Reading a Mostly Helical Binder, One Substitution at a Time

The surface to be covered is a patch on the ABM domain-containing protein from Candidatus Heimdallarchaeota archaeon LC_3. Two helices, strand residues beside them and a connecting loop form a largely greasy face, with lysines around it. The binder is an 88-residue minibinder built from helices. The structures here are models, and each effect on binding is a computed estimate of the interface, not a laboratory result; whether any of these designs really binds is unknown.

Target sequence: MVHITISYSVEDYDKWNSTFNFHSETRKKAGCLSATVYVNPDDRNSLNILFEWDSKENFNKFLSNPELKEGMAKSGLTSQPTIKFWDLHKE

Starting binder sequence: SEEDDEEDFWALYFILAIMIQNDGDVEEIKETLRELIDLVEKNKVKDKKALRFLLNLAREVEEKMKDPEIQKLAKRAMKAVEKALKKQ

Here is the predicted structure of the unmutated complex.
């Protein structure tokens, strides 16, 4: 299991959110276990999305899925995205 | 349509930006660059902001990736964008 954050800005949060939610079953079938959307409290169009994927391999394979391209085409991207990988902190 | 071309541009831009940060497959990076270059060279990207975003991303690709063909594609992308910006 891998933890990923992807951060970027969009033109219209509500349009982005509708498209993002429309594709949630496709992500789940591809290996996405959860997606939590955070927004900047001073700018709802500035997003940070925390994903859990069952593997990095399945995440990488999803990058080639035509449905991702279709969803991103309609997302209204306004910034270069940043991706980071995380481990869950264990005491 | 022109709207579809700009939507295709942003999808490809997003995917390229993620792949170069995530050890993406070299052959997929090349193909994504070729698609982006094709859109720009055929004058299908009119938005100056989009052109500047690709210019910056292509510079990042050239700096960080050592594959000889990716180097050539990054340089071609930068040249195509610079030419398109001068036409405006």
């Amino acid at each position: 299991m891998v933890h990923i954050t992807i951060s970027y800005s969009v033109e219209d949060y509500d349009k982005w959110n509708s498209t993002f939610n429309f594709h949630s079953e496709t992500r789940k079938k591809a290996g996405c276990l959860s997606a939590t959307v955070y927004v900047n409290p001073d700018d709802r169009n500035s997003l940070n999305i925390l994903f859990e994927w069952d593997s990095k391999e399945n995440f990488n394979k999803f990058l080639s899925n035509p449905e991702l391209k279709e969803g991103m085409a309609k997302s209204g991207l306004t910034s270069q995205p940043t991706i980071k990988f995380w481990d869950l902190h264990k005491e | 349509s022109e709207e579809d071309d700009e939507e295709d541009f942003w999808a490809l831009y997003f995917i390229l930006a993620i792949m170069i940060q995530n050890d993406g497959d070299v052959e997929e990076i090349k193909e994504t660059l070729r698609e982006l270059i094709d859109l720009v060279e055929k004058n299908k990207v009119k938005d100056k902001k989009a052109l500047r975003f690709l210019l910056n991303l292509a510079r990042e690709v050239e700096e960080k990736m050592k594959d000889p063909e990716i180097q050539k594609l990054a340089k071609r992308a930068m040249k195509a964008v610079e030419k398109a910006l001068k036409k405006q």

In the starting model, the binder's first helix does most of the work. Its Phe14 and Ile18 lie against target residues such as Ile6, Leu63, Pro81 and Ile83, while Gln21 hydrogen-bonds to the target backbone at Pro81 and Ile83. The second helix adds a salt bridge from Glu35 to target Lys69, and the third places Phe53 by target Thr78 and Ser79. Each trial below is compared with the current lead, which changes only when a trial improves on it.

Trial 1. Problem: State whether alanine 11 to glycine, in the binder's first helix, is favourable or unfavourable for predicted binding. Solution: Favourable, by a plain margin, so glycine 11 joins the current lead. Ala11 touches target Lys69, Met72 and Ala73; Gly11 keeps only faint contact with them. Nearby, binder Trp10 now meets target Leu77 and Ile15 meets Leu68. Perhaps the smaller residue lets its neighbours settle closer.

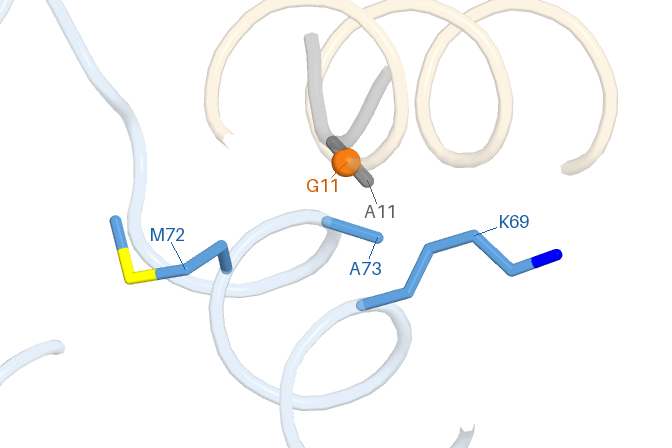
Close-up of alanine 11 to glycine, with the old side chain gray, the new one orange and target Lys69, Met72 and Ala73 blue. Dashes in these pictures mark polar contacts in a single prediction; some don't hold up in repeat predictions, and the text doesn't count them.

Trial 2. Problem: How would predicted binding to the target shift if the binder took on glycine 11 to glutamate together with glutamine 21 to valine? Solution: It would probably weaken, and by a large margin; the lead is unchanged. In the lead, Gln21 hydrogen-bonds to the target backbone at Pro81 and Ile83. Valine cannot make such side-chain hydrogen bonds, which may be part of the loss. The model places neither new side chain reliably, and the pair cannot be separated.

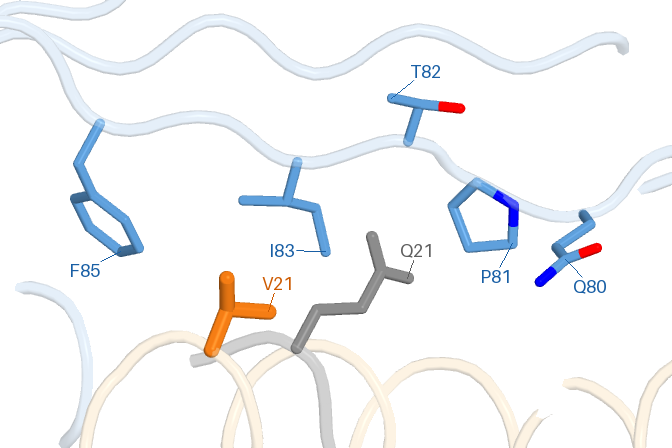
Close-up of glutamine 21 to valine, with target Gln80, Pro81, Thr82, Ile83 and Phe85.

Trial 3. Problem: Does glutamine 21 to tryptophan, made with leucine 57 to isoleucine in the third helix, reduce the binder's predicted affinity for the target? Solution: Yes, affinity seems to decrease, plainly, and the lead stays. Gln21 gives up its backbone hydrogen bonds, and Trp21 only grazes target Gln80, Pro81 and Ile83. Residue 57 has slight contact with target Gln80 before and after. Losing the polar contacts at 21 is a likely cause, though the two substitutions came together.

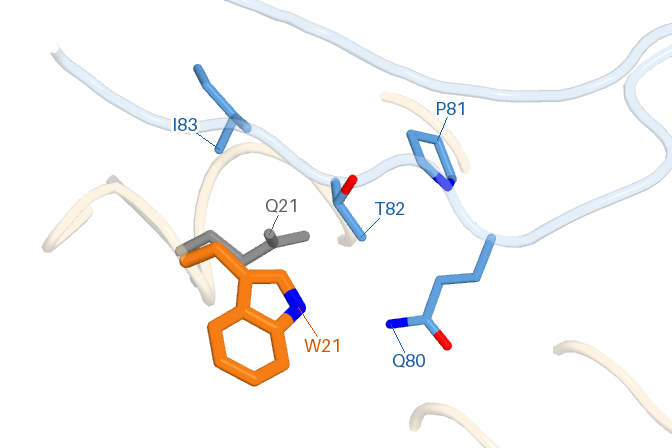
Close-up of glutamine 21 to tryptophan, with target Gln80, Pro81, Thr82 and Ile83.

Trial 4. Problem: State whether alanine 17 to leucine, in the first helix, is favourable or unfavourable for predicted binding. Solution: Unfavourable, by a large margin, so alanine 17 remains in the lead. Ala17 rests on target Pro81. Leu17 reaches Gln80 and Ile83 as well, yet the whole modelled pose shifts, and the contacts of binder Trp10 and Tyr13 with target Leu77, and of Leu12 with Lys69, disappear. The likely reason is size: a bulkier side chain here seems to push the helix out of place.

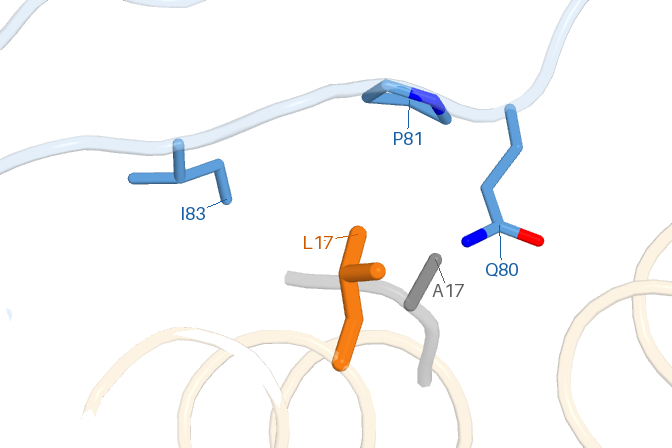
Close-up of alanine 17 to leucine, with target Gln80, Pro81 and Ile83.

Trial 5. Problem: How would predicted binding shift if the binder took on glutamate 7 to serine and tyrosine 13 to phenylalanine, both in the first helix? Solution: It would probably not shift, and the lead is kept as it was. Ser7 still touches target Ala73 and adds a hydrogen bond to its backbone. Phe13 stays against target Gln80 but loses Leu77. The gain and the loss may offset each other, though the pair was not tested apart.

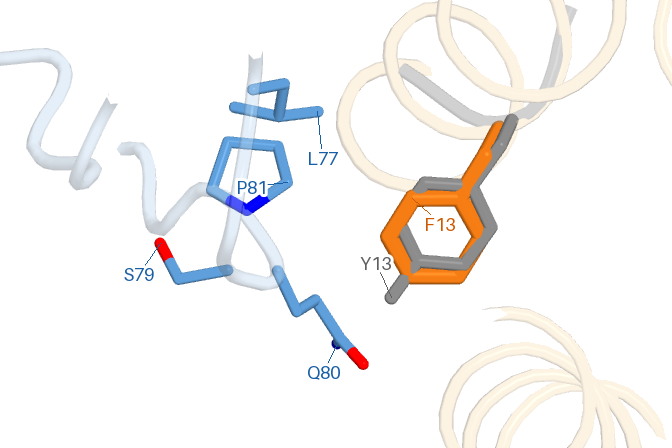
Close-up of tyrosine 13 to phenylalanine, with target Leu77, Ser79, Gln80 and Pro81.

Trial 6. Problem: Does phenylalanine 14 to methionine, combined with lysine 49 to arginine in the third helix, reduce the binder's predicted affinity? Solution: Yes, affinity seems to decrease, and by a large margin; neither substitution enters the lead. Phe14 lies among target Tyr8, Met72, Leu77 and Pro81. Met14 keeps the first three but loses Pro81. Meanwhile Arg49 gains a hydrogen bond to the target backbone at Leu77, where Lys49 had only slight contact with Thr78. The loss of an aromatic ring at 14 is a possible cause, but this trial alone cannot assign it.

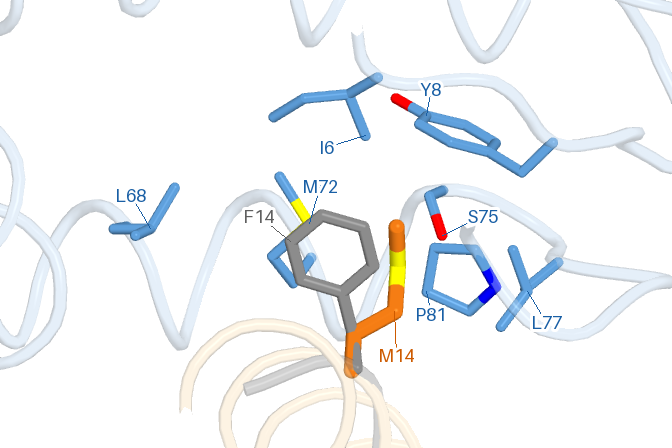
Close-up of phenylalanine 14 to methionine, with target Ile6, Tyr8, Leu68, Met72, Ser75, Leu77 and Pro81.

Trial 7. Problem: State whether lysine 49 to arginine, now made alone, is favourable or unfavourable for predicted binding. Solution: Neither; it looks neutral, and lysine 49 stays in the lead. Arg49 again hydrogen-bonds to the target backbone at Leu77, in place of Lys49's slight touch on Thr78. Both side chains are positively charged, which may be why little changes. The result also clarifies the previous trial: its large predicted loss points to methionine 14.

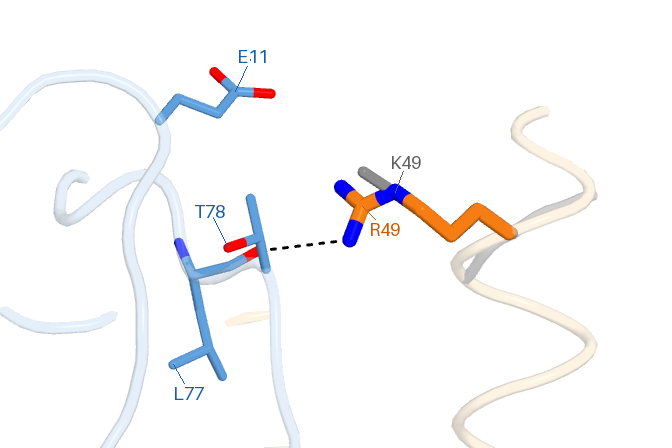
Close-up of lysine 49 to arginine, with target Glu11, Leu77 and Thr78.

Trial 8. Problem: How would predicted binding shift if the binder took on tryptophan 10 to methionine and asparagine 22 to histidine, both in the first helix? Solution: It would probably not shift, so the lead is unchanged. Met10 still covers target Leu77, as Trp10 does. Asn22 hydrogen-bonds to target Asn60 and touches Phe85; His22 keeps both and adds Lys56 and Phe59. The extra contacts bring no predicted benefit, and the contacts do not explain why.

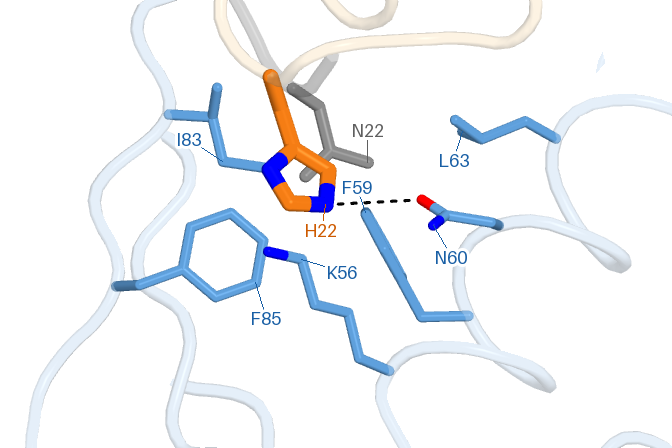
Close-up of asparagine 22 to histidine, with target Lys56, Phe59, Asn60, Leu63, Ile83 and Phe85.

Trial 9. Problem: Does alanine 17 to glutamate reduce the binder's predicted affinity for the target? Solution: Yes, affinity seems to decrease, by a large margin, and alanine 17 is retained. Ala17 sits on target Pro81, whereas the model finds no dependable position for Glu17. Glutamate is both larger than alanine and charged, and either property could be costly at this close contact.

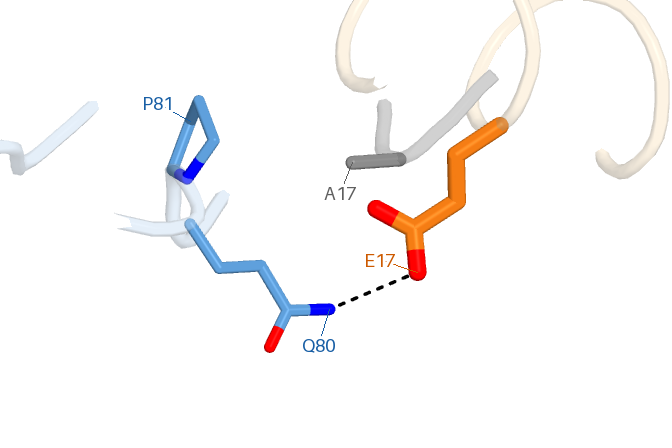
Close-up of alanine 17 to glutamate, with target Gln80 and Pro81.

Trial 10. Problem: State whether asparagine 22 to isoleucine, together with glutamate 60 to glutamine in the third helix, is favourable or unfavourable for predicted binding. Solution: Favourable, plainly, and both substitutions enter the current lead. Asn22 gives up its hydrogen bond to target Asn60, while Ile22 lies against Leu63, Ile83 and Phe85. Gln60 keeps the hydrogen bond to target Gln80 that Glu60 makes. Greasy contact at 22 plausibly helps, but the gain belongs to the pair until they are tested separately.

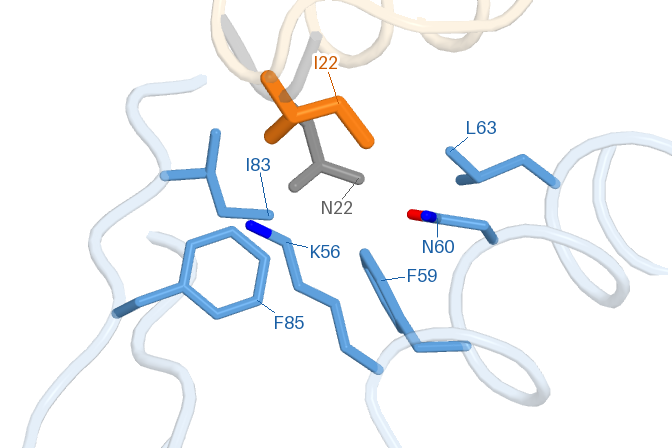
Close-up of asparagine 22 to isoleucine, with target Lys56, Phe59, Asn60, Leu63, Ile83 and Phe85.

Trial 11. Problem: How would predicted binding shift if the binder took on glutamate 2 to alanine and alanine 17 to serine? Solution: It would probably not shift, and the lead stays put. Residue 2, near the start of the first helix, has no lasting contact with the target in either form. Ser17 keeps Ala17's contact with target Pro81 and adds a hydrogen bond to Gln80. Serine is only a little larger than alanine, which may be why it is tolerated.

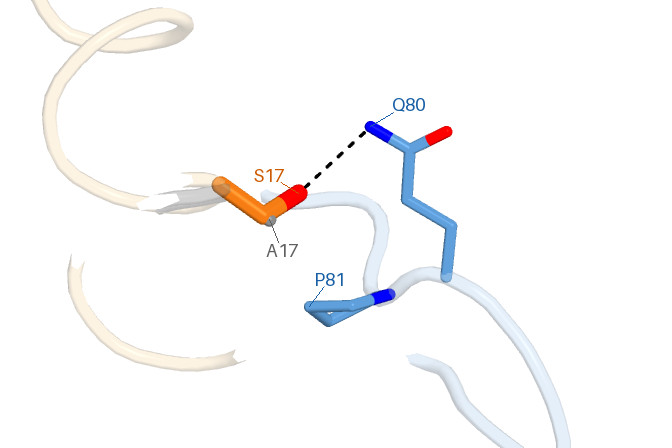
Close-up of alanine 17 to serine, with target Gln80 and Pro81.

Trial 12. Problem: Does threonine 32 to asparagine, in the second helix, reduce the binder's predicted affinity for the target? Solution: No, affinity seems steady, and threonine 32 remains. Neither side chain makes a steady contact with the target, so little effect is expected. Binder Met19 does pick up target Leu63 in this model, without any clear predicted gain.

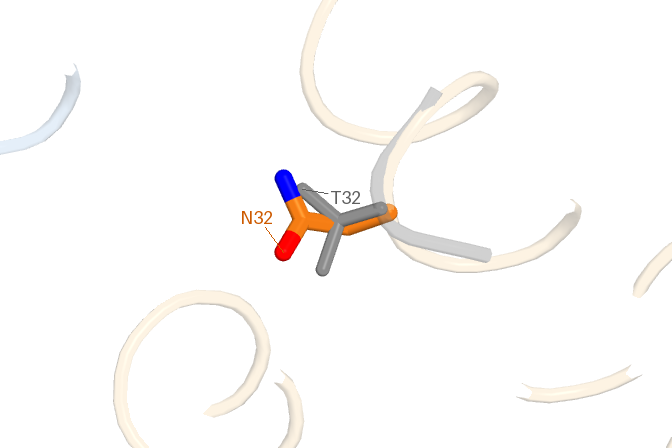
Close-up of threonine 32 to asparagine, where no target residue is close enough to be drawn.

Trial 13. Problem: State whether methionine 19 to leucine, made with arginine 76 to lysine in the fourth helix, is favourable or unfavourable for predicted binding. Solution: Neither; it looks neutral, and the lead is unchanged. Met19 and Leu19 each have only a light touch on target Leu63, and residue 76 stays clear of the target. Both swaps also preserve character, greasy for greasy and positive for positive.

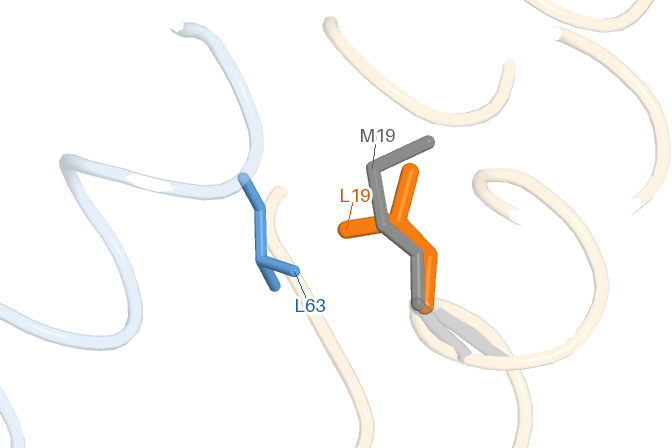
Close-up of methionine 19 to leucine, with target Leu63.

Trial 14. Problem: How would predicted binding shift if the binder took on lysine 49 to arginine again, now in the lead that carries isoleucine 22 and glutamine 60? Solution: It would probably not shift, and lysine 49 is kept. This time Arg49 makes only slight contact with target Leu77 and Thr78, without the backbone hydrogen bond modelled earlier. With or without that bond, the exchange appears neutral.

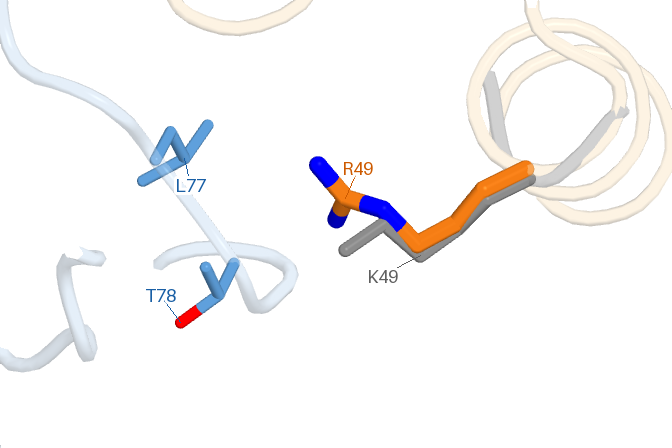
Close-up of lysine 49 to arginine, with target Leu77 and Thr78.

Trial 15. Problem: Does phenylalanine 53 to asparagine, in the third helix, reduce the binder's predicted affinity? Solution: No, affinity seems steady, though phenylalanine 53 stays in the lead. Phe53 covers target Thr78 and Ser79; Asn53 keeps only a faint contact with Thr78. Binder Phe14 gains target Leu68 in the same model, which might compensate. The aromatic ring at 53 appears to contribute little overall.

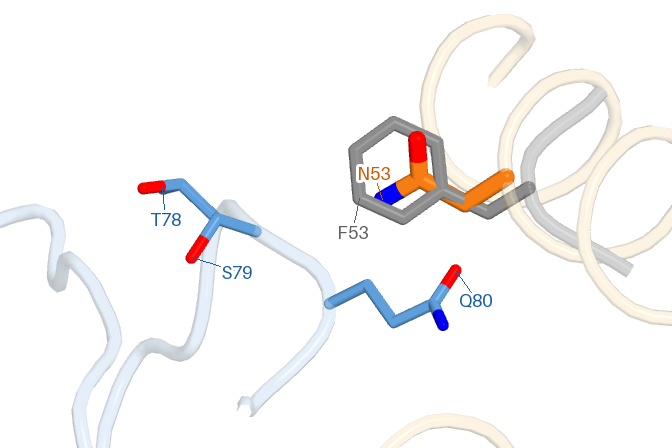
Close-up of phenylalanine 53 to asparagine, with target Thr78, Ser79 and Gln80.

Trial 16. Problem: State whether aspartate 8 to glutamate, in the first helix, is favourable or unfavourable for predicted binding. Solution: Neither; it looks neutral, and aspartate 8 remains. Both residues are negatively charged, and both lie at the margin of the interface with only a trace of contact with target Ala73. The longer side chain finds nothing new to hold.

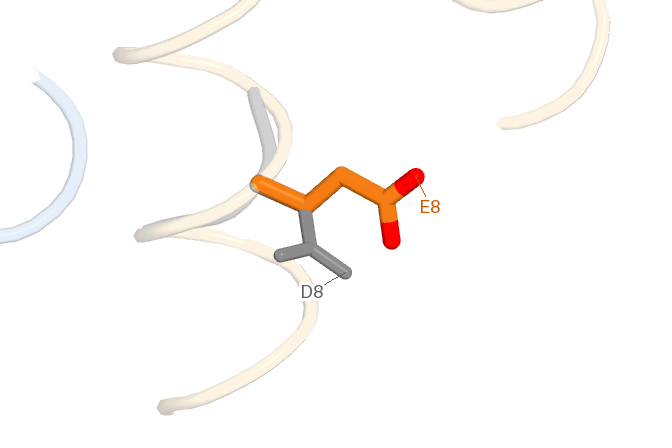
Close-up of aspartate 8 to glutamate, where no target residue is close enough to be drawn.

Trial 17. Problem: How would predicted binding shift if the binder took on phenylalanine 14 to tyrosine? Solution: It would likely weaken, plainly, so phenylalanine 14 is retained. Tyr14 keeps target Met72, Leu77 and Pro81 and gains a hydrogen bond to the Leu77 backbone, but loses Ile6 and Tyr8. Binder Trp10 and Tyr13 also lose Leu77. Tyrosine's added polar group probably suits this greasy pocket less well than plain phenylalanine.

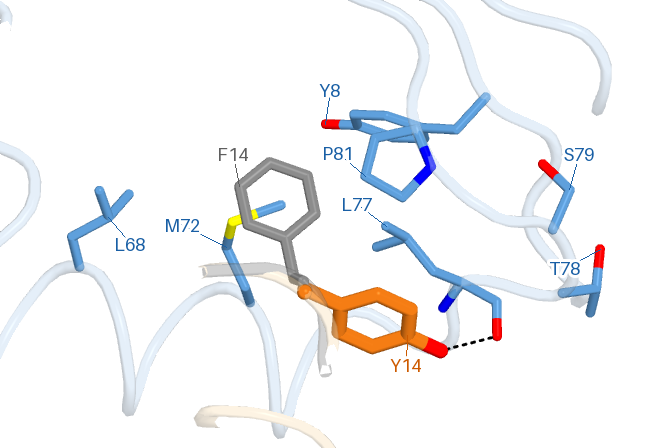
Close-up of phenylalanine 14 to tyrosine, with target Tyr8, Leu68, Met72, Leu77, Thr78, Ser79 and Pro81.

The best design overall is therefore the lead from trial 10, carrying glycine 11, isoleucine 22 and glutamine 60. It is predicted to bind better than the starting design.

Final binder sequence: SEEDDEEDFWGLYFILAIMIQIDGDVEEIKETLRELIDLVEKNKVKDKKALRFLLNLARQVEEKMKDPEIQKLAKRAMKAVEKALKKQ

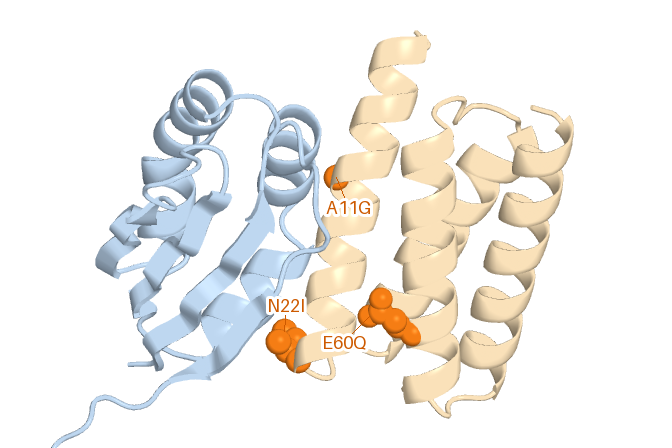
The whole final complex, with the target pale blue, the binder pale orange and the side chains that differ from the start shown as orange spheres.

What does this target want from a binder? The predictions favor a first helix that lies close against the greasy face. At position 14 they favor phenylalanine, aromatic and without an added polar group, among target Ile6, Tyr8, Met72, Leu77 and Pro81. Position 17, against Pro81, wants a small side chain: alanine or serine is tolerated, while leucine and glutamate are best avoided. Position 11 favors glycine over alanine; glutamate there is suspect, though it was tried only alongside a change at 21.

At position 21, the predictions favor glutamine, whose side chain reaches the target backbone at Pro81 and Ile83. Valine and tryptophan both accompany losses, each with a partner substitution. Position 22 seems to welcome a greasy side chain facing Leu63, Ile83 and Phe85, but isoleucine shares its gain with glutamine 60. Positions 8, 49 and 53 appear forgiving of the changes tried, so they offer freedom more than predicted strength. The broader lesson is that a new contact is not automatically a gain: leucine 17 and tyrosine 14 both add contacts, and both are predicted to bind less well.